The target is a DUF4177 domain-containing protein from Kibdelosporangium.

Target sequence: MTGYEFGMVTWSISRDKGTVNLAGTAERLCRGGVSDIVEVLTGLGHEGWDVAACTTGRDYLIWTMRRQL

Starting nanobody, numbered sequentially along the chain: QVQLQESGGGLVQAGESLRLSCAASGGAISTYTVGWFRQAPGKEREFVASIMPSGITMYAMDFVKGRFTISRDNSKNTLYLQMNSLKPEDTAVYYCAARPGGRLLTSPSNAAYWGQGTQVTVSS

A model of the two together, with the target as the first chain:
Amino acid sequence: MTGYEFGMVTWSISRDKGTVNLAGTAERLCRGGVSDIVEVLTGLGHEGWDVAACTTGRDYLIWTMRRQL
Amino acid sequence: QVQLQESGGGLVQAGESLRLSCAASGGAISTYTVGWFRQAPGKEREFVASIMPSGITMYAMDFVKGRFTISRDNSKNTLYLQMNSLKPEDTAVYYCAARPGGRLLTSPSNAAYWGQGTQVTVSS
């Protein structure tokens, strides 16, 4: 039986900043434009993280990340 | 193979600022995720900050709290760490690290290449 661990990537579009919160790790603060978020997501993908969901708010994007253990 | 050399460490008093440099050779840092780690006596090496090829930066929130700024100058192939409002708990050996491509560099196990380290000592 295989479980999942979860994380979240939150990014403010207008303020060029976000956070990465992964299970079992300390929060990371990120700076950069929304057009470069794909590099962060791809880097997480190389570590085995998949995007389980994405939602948006007025000024931000939120990705729910998951990784099979 | 990329080689990394830190400089700029030293003894400073609490509240002062210090700028670390990491000169790279053997590869263009613009194609690497590069960053800083530190290790205090008796503690594990811990993530401080990194910068990805796109220019996205990442910071450890707990202890930097907006006091540290990572930057790079691709034309000089050099990575920097500006450390402001230094505290005695910032005393550590600071290491430059690199990982090829747009891969994450947020833990010591991520690093492919390491510098030799530079000592930063903050006295009260």

All structures and effects on binding here are a model's predictions, plausible but never measured.

## Position 99

The first variant had valine in place of the binder's Arg99, a CDR3 residue that formed a salt bridge with the target's Glu47. The modelled interaction got stronger, and this became the working design. Val99 made no lasting target contact, so the contacts did not explain the gain, but the salt bridge was evidently dispensable.

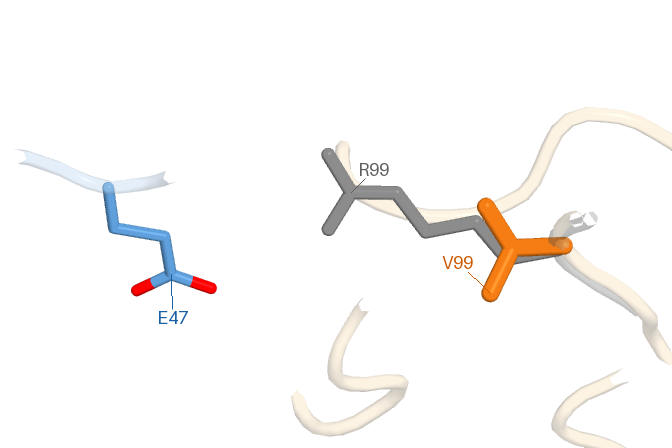
Valine (orange) in place of the binder's Arg99 (gray), with the target's Glu47 (blue). Only one of the repeated predictions is pictured each time, with dashes for its possible hydrogen bonds; the text counts only contacts that most of the models share.

## Position 106

Next came aspartate in place of CDR3's Thr106, whose backbone hydrogen-bonded to the target's Arg28. The replacement was predicted to be beneficial and was kept. Asp106 preserved that bond and added a salt bridge to Arg28, which probably outweighed the like charge of the target's nearby Glu47. The binder's Met58 also shifted its packing from the target's Val40 to Arg28.

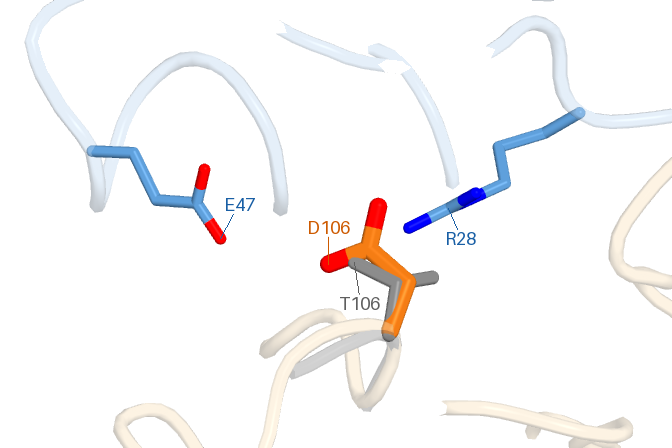
Aspartate in place of Thr106, with the target's Arg28 and Glu47.

## Position 104

The binder's Leu104, in CDR3, rested against Gly43 and Leu44 of the target's helix. With lysine in its place, predicted binding was far weaker, and the working design stood. No reliable complex emerged, perhaps because burying a charge against this nonpolar patch is costly.

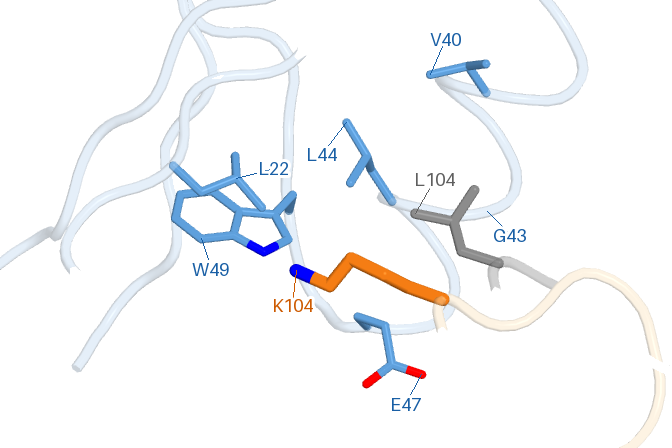
Lysine in place of Leu104, with target residues including Val40, Gly43, Leu44 and Glu47.

## Positions 53, 55, 102 and 103

This variant put phenylalanine in place of Pro53 and tryptophan in place of Gly55 in CDR2, with glutamate for Gly102 and glutamine for Arg103 in CDR3. On the target, the proline had grazed Glu39, the first glycine Arg31, and the second Thr42, Gly43 and His46, while the arginine lay against His46. The variant ranked far lower and was dropped. Its placement was uncertain, and no single replacement could be blamed.

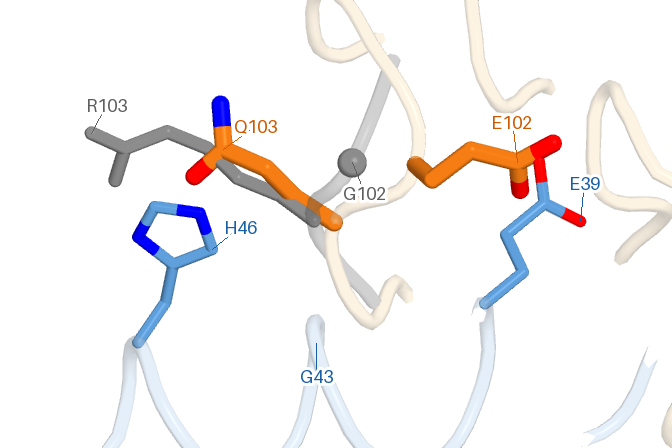
Glutamate for Gly102 and glutamine for Arg103, laid onto the earlier design's pose, with the target's Glu39, Gly43 and His46.

## Position 103

Glycine in place of the binder's Arg103 removed the side chain that leaned on the target's His46. The modelled interaction got much weaker, so arginine stayed. Gly103 had no persistent target contact. In this version of the binder, the lost packing or the added flexibility may have unsettled CDR3.

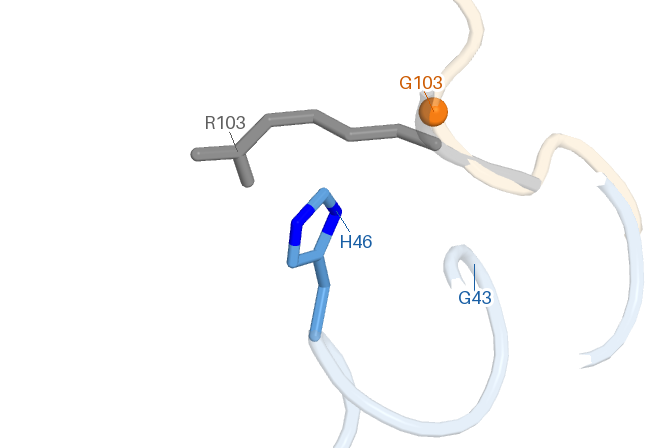
Glycine in place of Arg103, with the target's Gly43 and His46.

## Position 53

Lysine went in place of CDR2's Pro53, which only brushed the target's Glu39. The change was predicted to be neutral and was not kept. Lys53 hydrogen-bonded to Glu39 through the backbone, but the opposite charges formed no salt bridge.

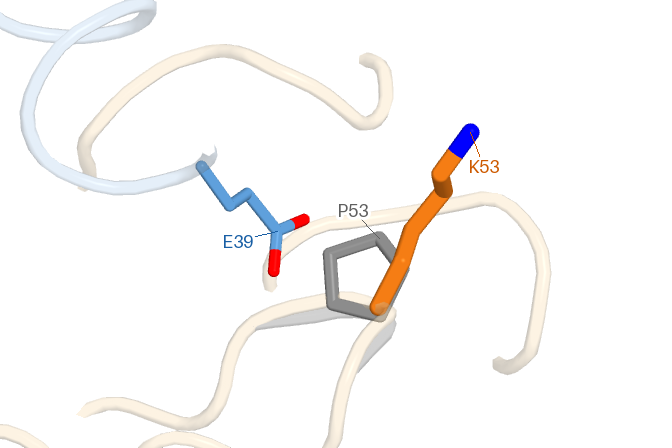
Lysine in place of Pro53, with the target's Glu39.

## Position 29

In CDR1, leucine was tried in place of Ile29, which had no regular contact with the target. The variant ranked about level, leaving the working design unchanged. Leu29 also stayed off the target, as might be expected of so conservative a swap.

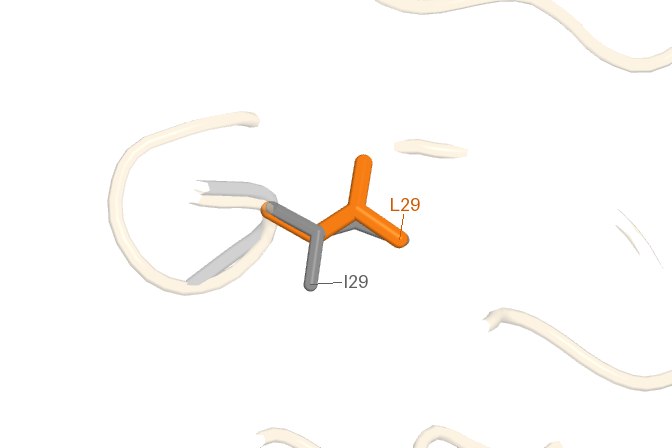
Leucine in place of the binder's Ile29, with no target residue close enough to draw.

## Position 104 again

Phenylalanine in place of the binder's Leu104 offered a ring to the target's Gly43 and Leu44. It was inferior by the score and was set aside. Phe104 kept both contacts and reached the target's Val40, but the binder's Met52 lost its own contact with that valine. The ring may have crowded the site.

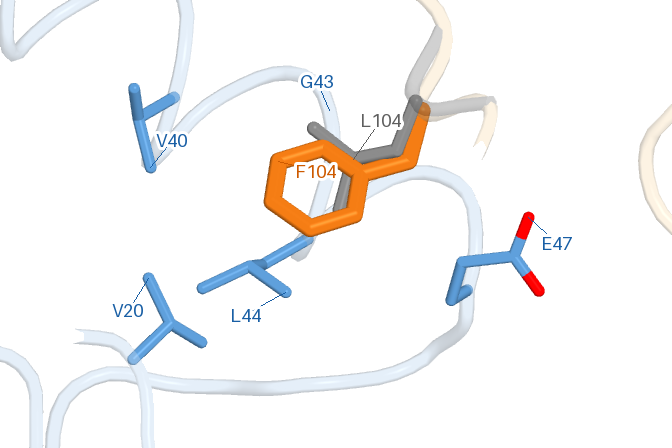
Phenylalanine in place of Leu104, with target residues including Val40, Gly43 and Leu44.

## Positions 54, 55, 104 and 110

Here CDR2 received arginine in place of Ser54 and phenylalanine in place of Gly55, while CDR3 received arginine for Leu104 and aspartate for Asn110. On the target, the serine had touched Asp36 and hydrogen-bonded to Glu39, the glycine had skimmed Arg31, the leucine had covered Gly43 and Leu44, and the asparagine had hydrogen-bonded to Glu47.

Predicted binding was far weaker, and nothing was carried forward. The model could not place the binder with confidence. A charge at binder position 104 was one suspect, given the lysine result, but the other replacements could also have contributed.

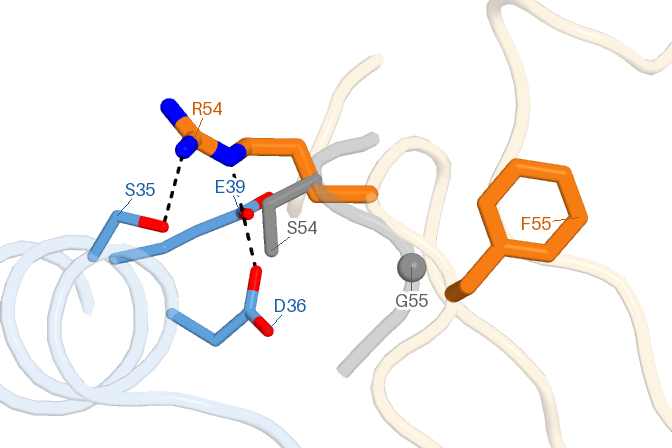
Arginine for Ser54 and phenylalanine for Gly55, with the target's Ser35, Asp36 and Glu39.

## Position 57

CDR2's Thr57 paired backbone to backbone with Arg31 on a target strand. Lysine in its place left the modelled interaction about the same, and threonine was retained. The hydrogen bond survived, presumably because it needed no particular side chain.

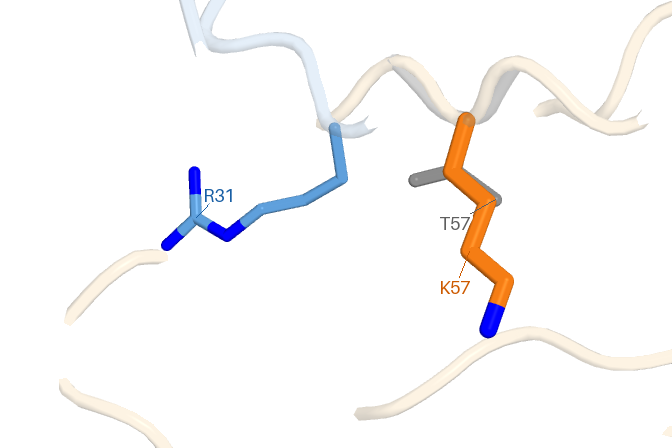
Lysine in place of Thr57, with the target's Arg31.

## Another replacement at 104

Tyrosine was then put in place of the binder's Leu104, against the target's Gly43 and Leu44. The variant ranked lower, and leucine remained. Tyr104 touched the same residues, which suggested that, like phenylalanine, it fitted them less well than a branched aliphatic chain.

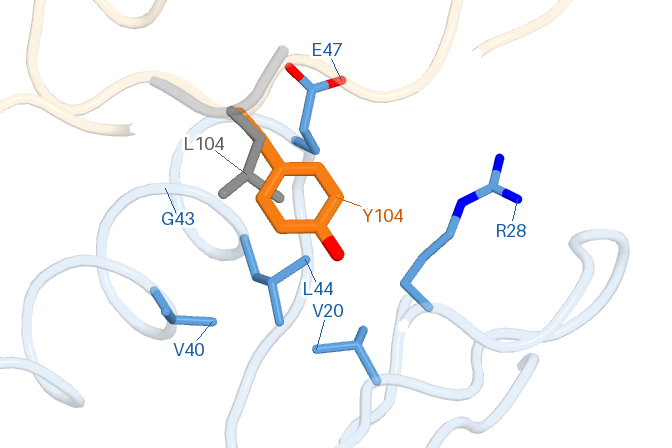
Tyrosine in place of Leu104, with target residues including Gly43, Leu44 and Glu47.

## Positions 57, 102, 104 and 106

This variant carried valine in place of the binder's Thr57, tyrosine for Gly102, alanine for Leu104 and leucine for Asp106. The old residues had, respectively, paired with the target's Arg31, grazed its helix, covered its Gly43 and Leu44, and formed a salt bridge with its Arg28. The combination was predicted to be deleterious and was discarded.

Val57 added packing on the target's Arg31, Tyr102 on its Glu39, Thr42 and His46, and Leu106 on its Leu22, Leu44 and Glu47. However, Ala104 reached only Gly43, and the salt bridge was gone. Those losses may have outweighed the new contacts, though the effects could not be separated.

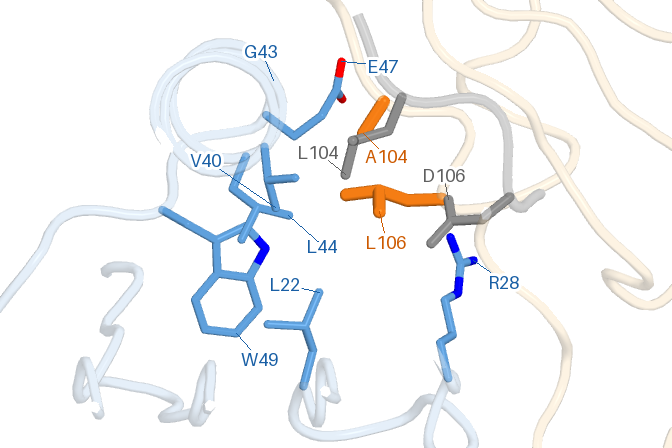
Leucine for Asp106 and alanine for Leu104, with target residues including Leu22, Arg28, Gly43 and Leu44.

## Position 57 again

Tryptophan went in place of the binder's Thr57, the backbone partner of the target's Arg31. The modelled interaction became far weaker, and the working design was kept. No dependable arrangement was found; the bulky ring may have been awkward beside the paired strands.

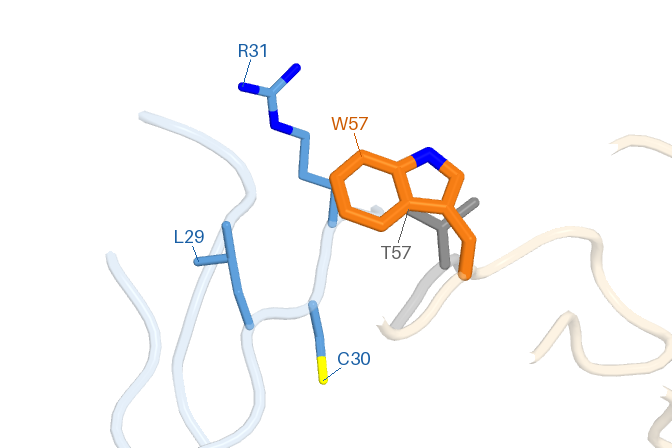
Tryptophan in place of Thr57, with the target's Leu29, Cys30 and Arg31.

## Positions 33, 34, 52 and 110

In CDR1, valine went in place of Thr33 and alanine in place of Val34, neither of which had steadily touched the target. With them came phenylalanine for CDR2's Met52, which lay on the target's Glu39 and Val40, and glutamine for CDR3's Asn110, which hydrogen-bonded to the target's Glu47. The variant was superior by the score and became the working design.

Phe52 covered the same residues as methionine, Gln110 packed against Glu47, and the CDR1 pair stayed off the target. The binder's Leu104 traded the target's Leu44 for Glu47, while its Asp106 settled against Arg28 and was no longer close to Glu47. A firmer fit and less repulsion may have helped, but no replacement could be credited alone.

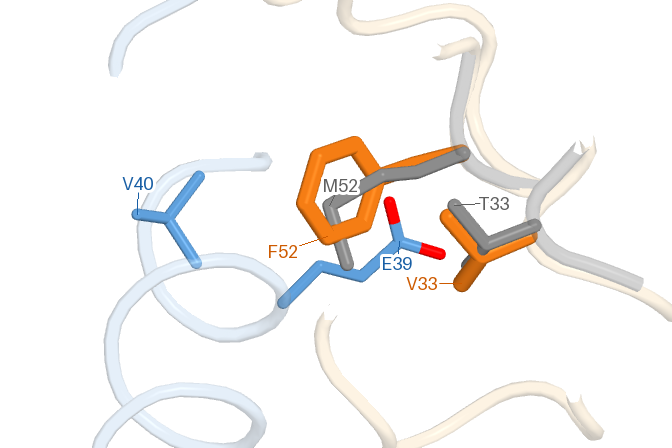
Phenylalanine for Met52 and valine for Thr33, with the target's Glu39 and Val40.

## Position 59

Phenylalanine was tried in place of CDR2's Tyr59, whose backbone bonded to that of the target's Leu29. Predicted binding was essentially unchanged, and tyrosine stayed. The bond persisted, so the hydroxyl seemed to matter little.

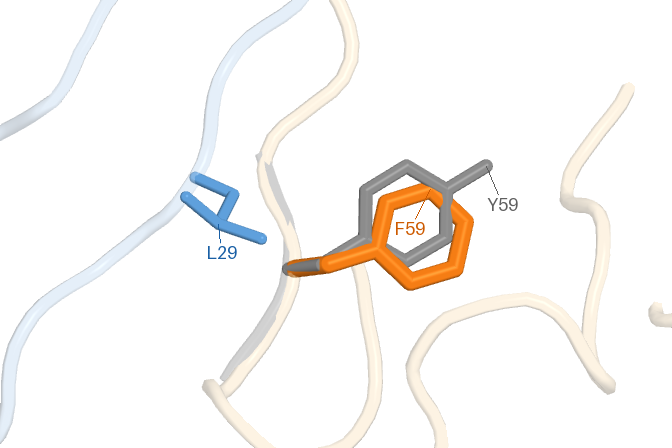
Phenylalanine in place of Tyr59, with the target's Leu29.

## Position 103 again

Glycine in place of the binder's Arg103, which still rested on the target's His46, was tested in the new working design. It was predicted to be neutral and was not adopted. Gly103 lightly touched the target's Gly43 and His46. The contrast with the earlier large loss suggested that the intervening replacements had made the interface less dependent on this arginine.

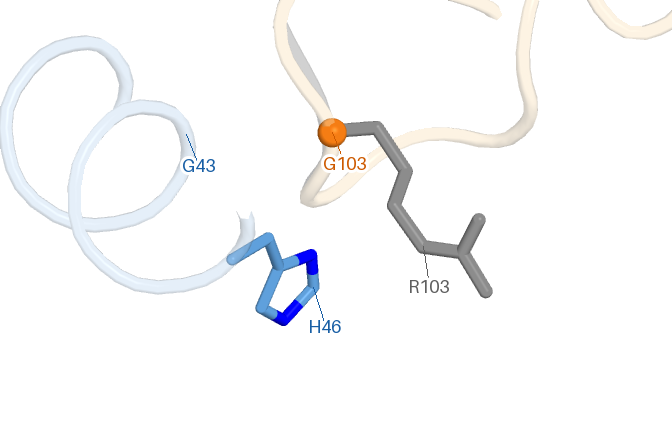
Glycine in place of Arg103, beside the target's Gly43 and His46.

## Back to position 57

Tryptophan in place of the binder's Thr57, still paired with the target's Arg31, was also repeated. The variant ranked lower, though less severely than before, and was dropped. Trp57 kept the backbone bond and lay against Arg31, while the binder's Tyr59 gained contacts with the target's Leu29 and Arg31. These additions did not explain the loss; bulk remained a possible cause.

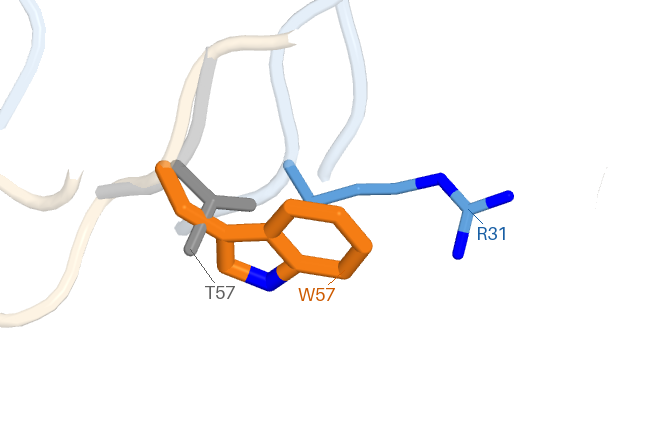
Tryptophan in place of Thr57, beside the target's Arg31.

## Position 56

CDR2's Ile56 nestled among the target's Trp11, Asp36 and Val40. With tyrosine in its place, predicted binding was much weaker, so isoleucine remained. Tyr56 additionally reached the target's Cys30, Arg31, Gly32 and Ile37, but the binder's Ser54 lost its packing on Asp36, and its Leu104 and Gln110 lost theirs on Glu47. The larger ring probably pushed the binder out of its fit along the helix.

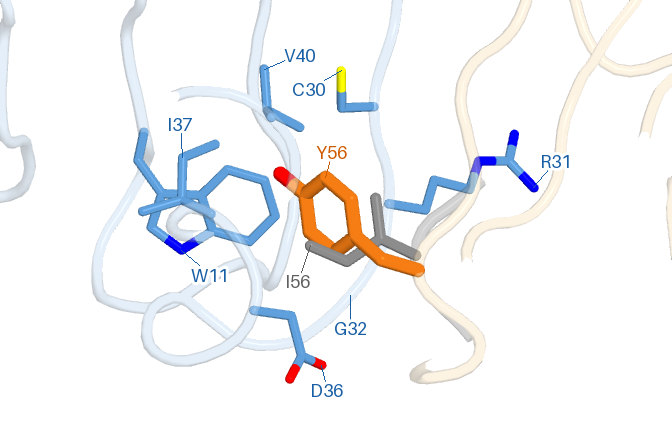
Tyrosine in place of Ile56, with target residues including Trp11, Cys30, Asp36, Ile37 and Val40.

## The resulting design

The best design overall carried Val33, Ala34, Phe52, Val99, Asp106 and Gln110. It ranked far higher than the start, with a confidently predicted interface.

Final sequence: QVQLQESGGGLVQAGESLRLSCAASGGAISTYVAGWFRQAPGKEREFVASIFPSGITMYAMDFVKGRFTISRDNSKNTLYLQMNSLKPEDTAVYYCAAVPGGRLLDSPSQAAYWGQGTQVTVSS

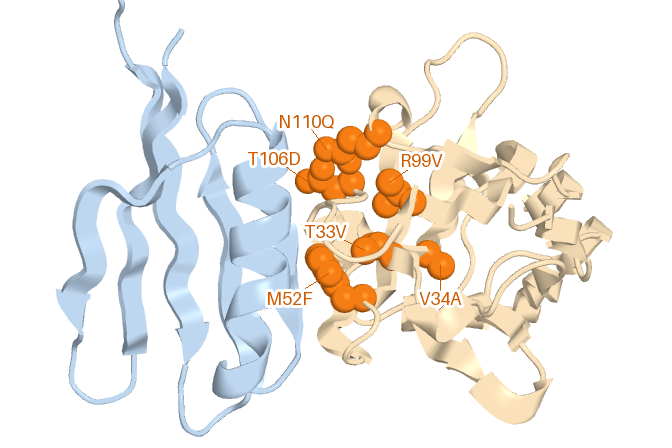
The final complex, with the target pale blue, the binder pale orange and side chains that differ from the start as orange spheres.

## What the target wants

The predictions favored a binder that gripped both a strand and the neighboring helix. Along the strand, binder positions 57 and 59 paired with the backbone of the target's Arg31 and Leu29, and tolerated lysine and phenylalanine, respectively. Aspartate was favored at binder position 106, facing the target's Arg28, which the binder's Phe47 and Met58 also contacted.

Against the helix, the predictions preferred medium-sized aliphatic side chains: isoleucine at binder position 56, by the target's Trp11 and Val40, and leucine at 104, over its Gly43. The binder's Ser54 hydrogen-bonded to the target's Glu39, while Phe52 and Gln110 added packing, though their individual value was untested. Valine was preferred to arginine at binder position 99, and the need for the binder's Arg103 depended on the surrounding sequence.

On the binder, the predictions argued against tyrosine at 56, tryptophan at 57, and positive charge or aromatic rings at 104. A side chain that touched more of the target was often a poorer choice than one that fitted the available space.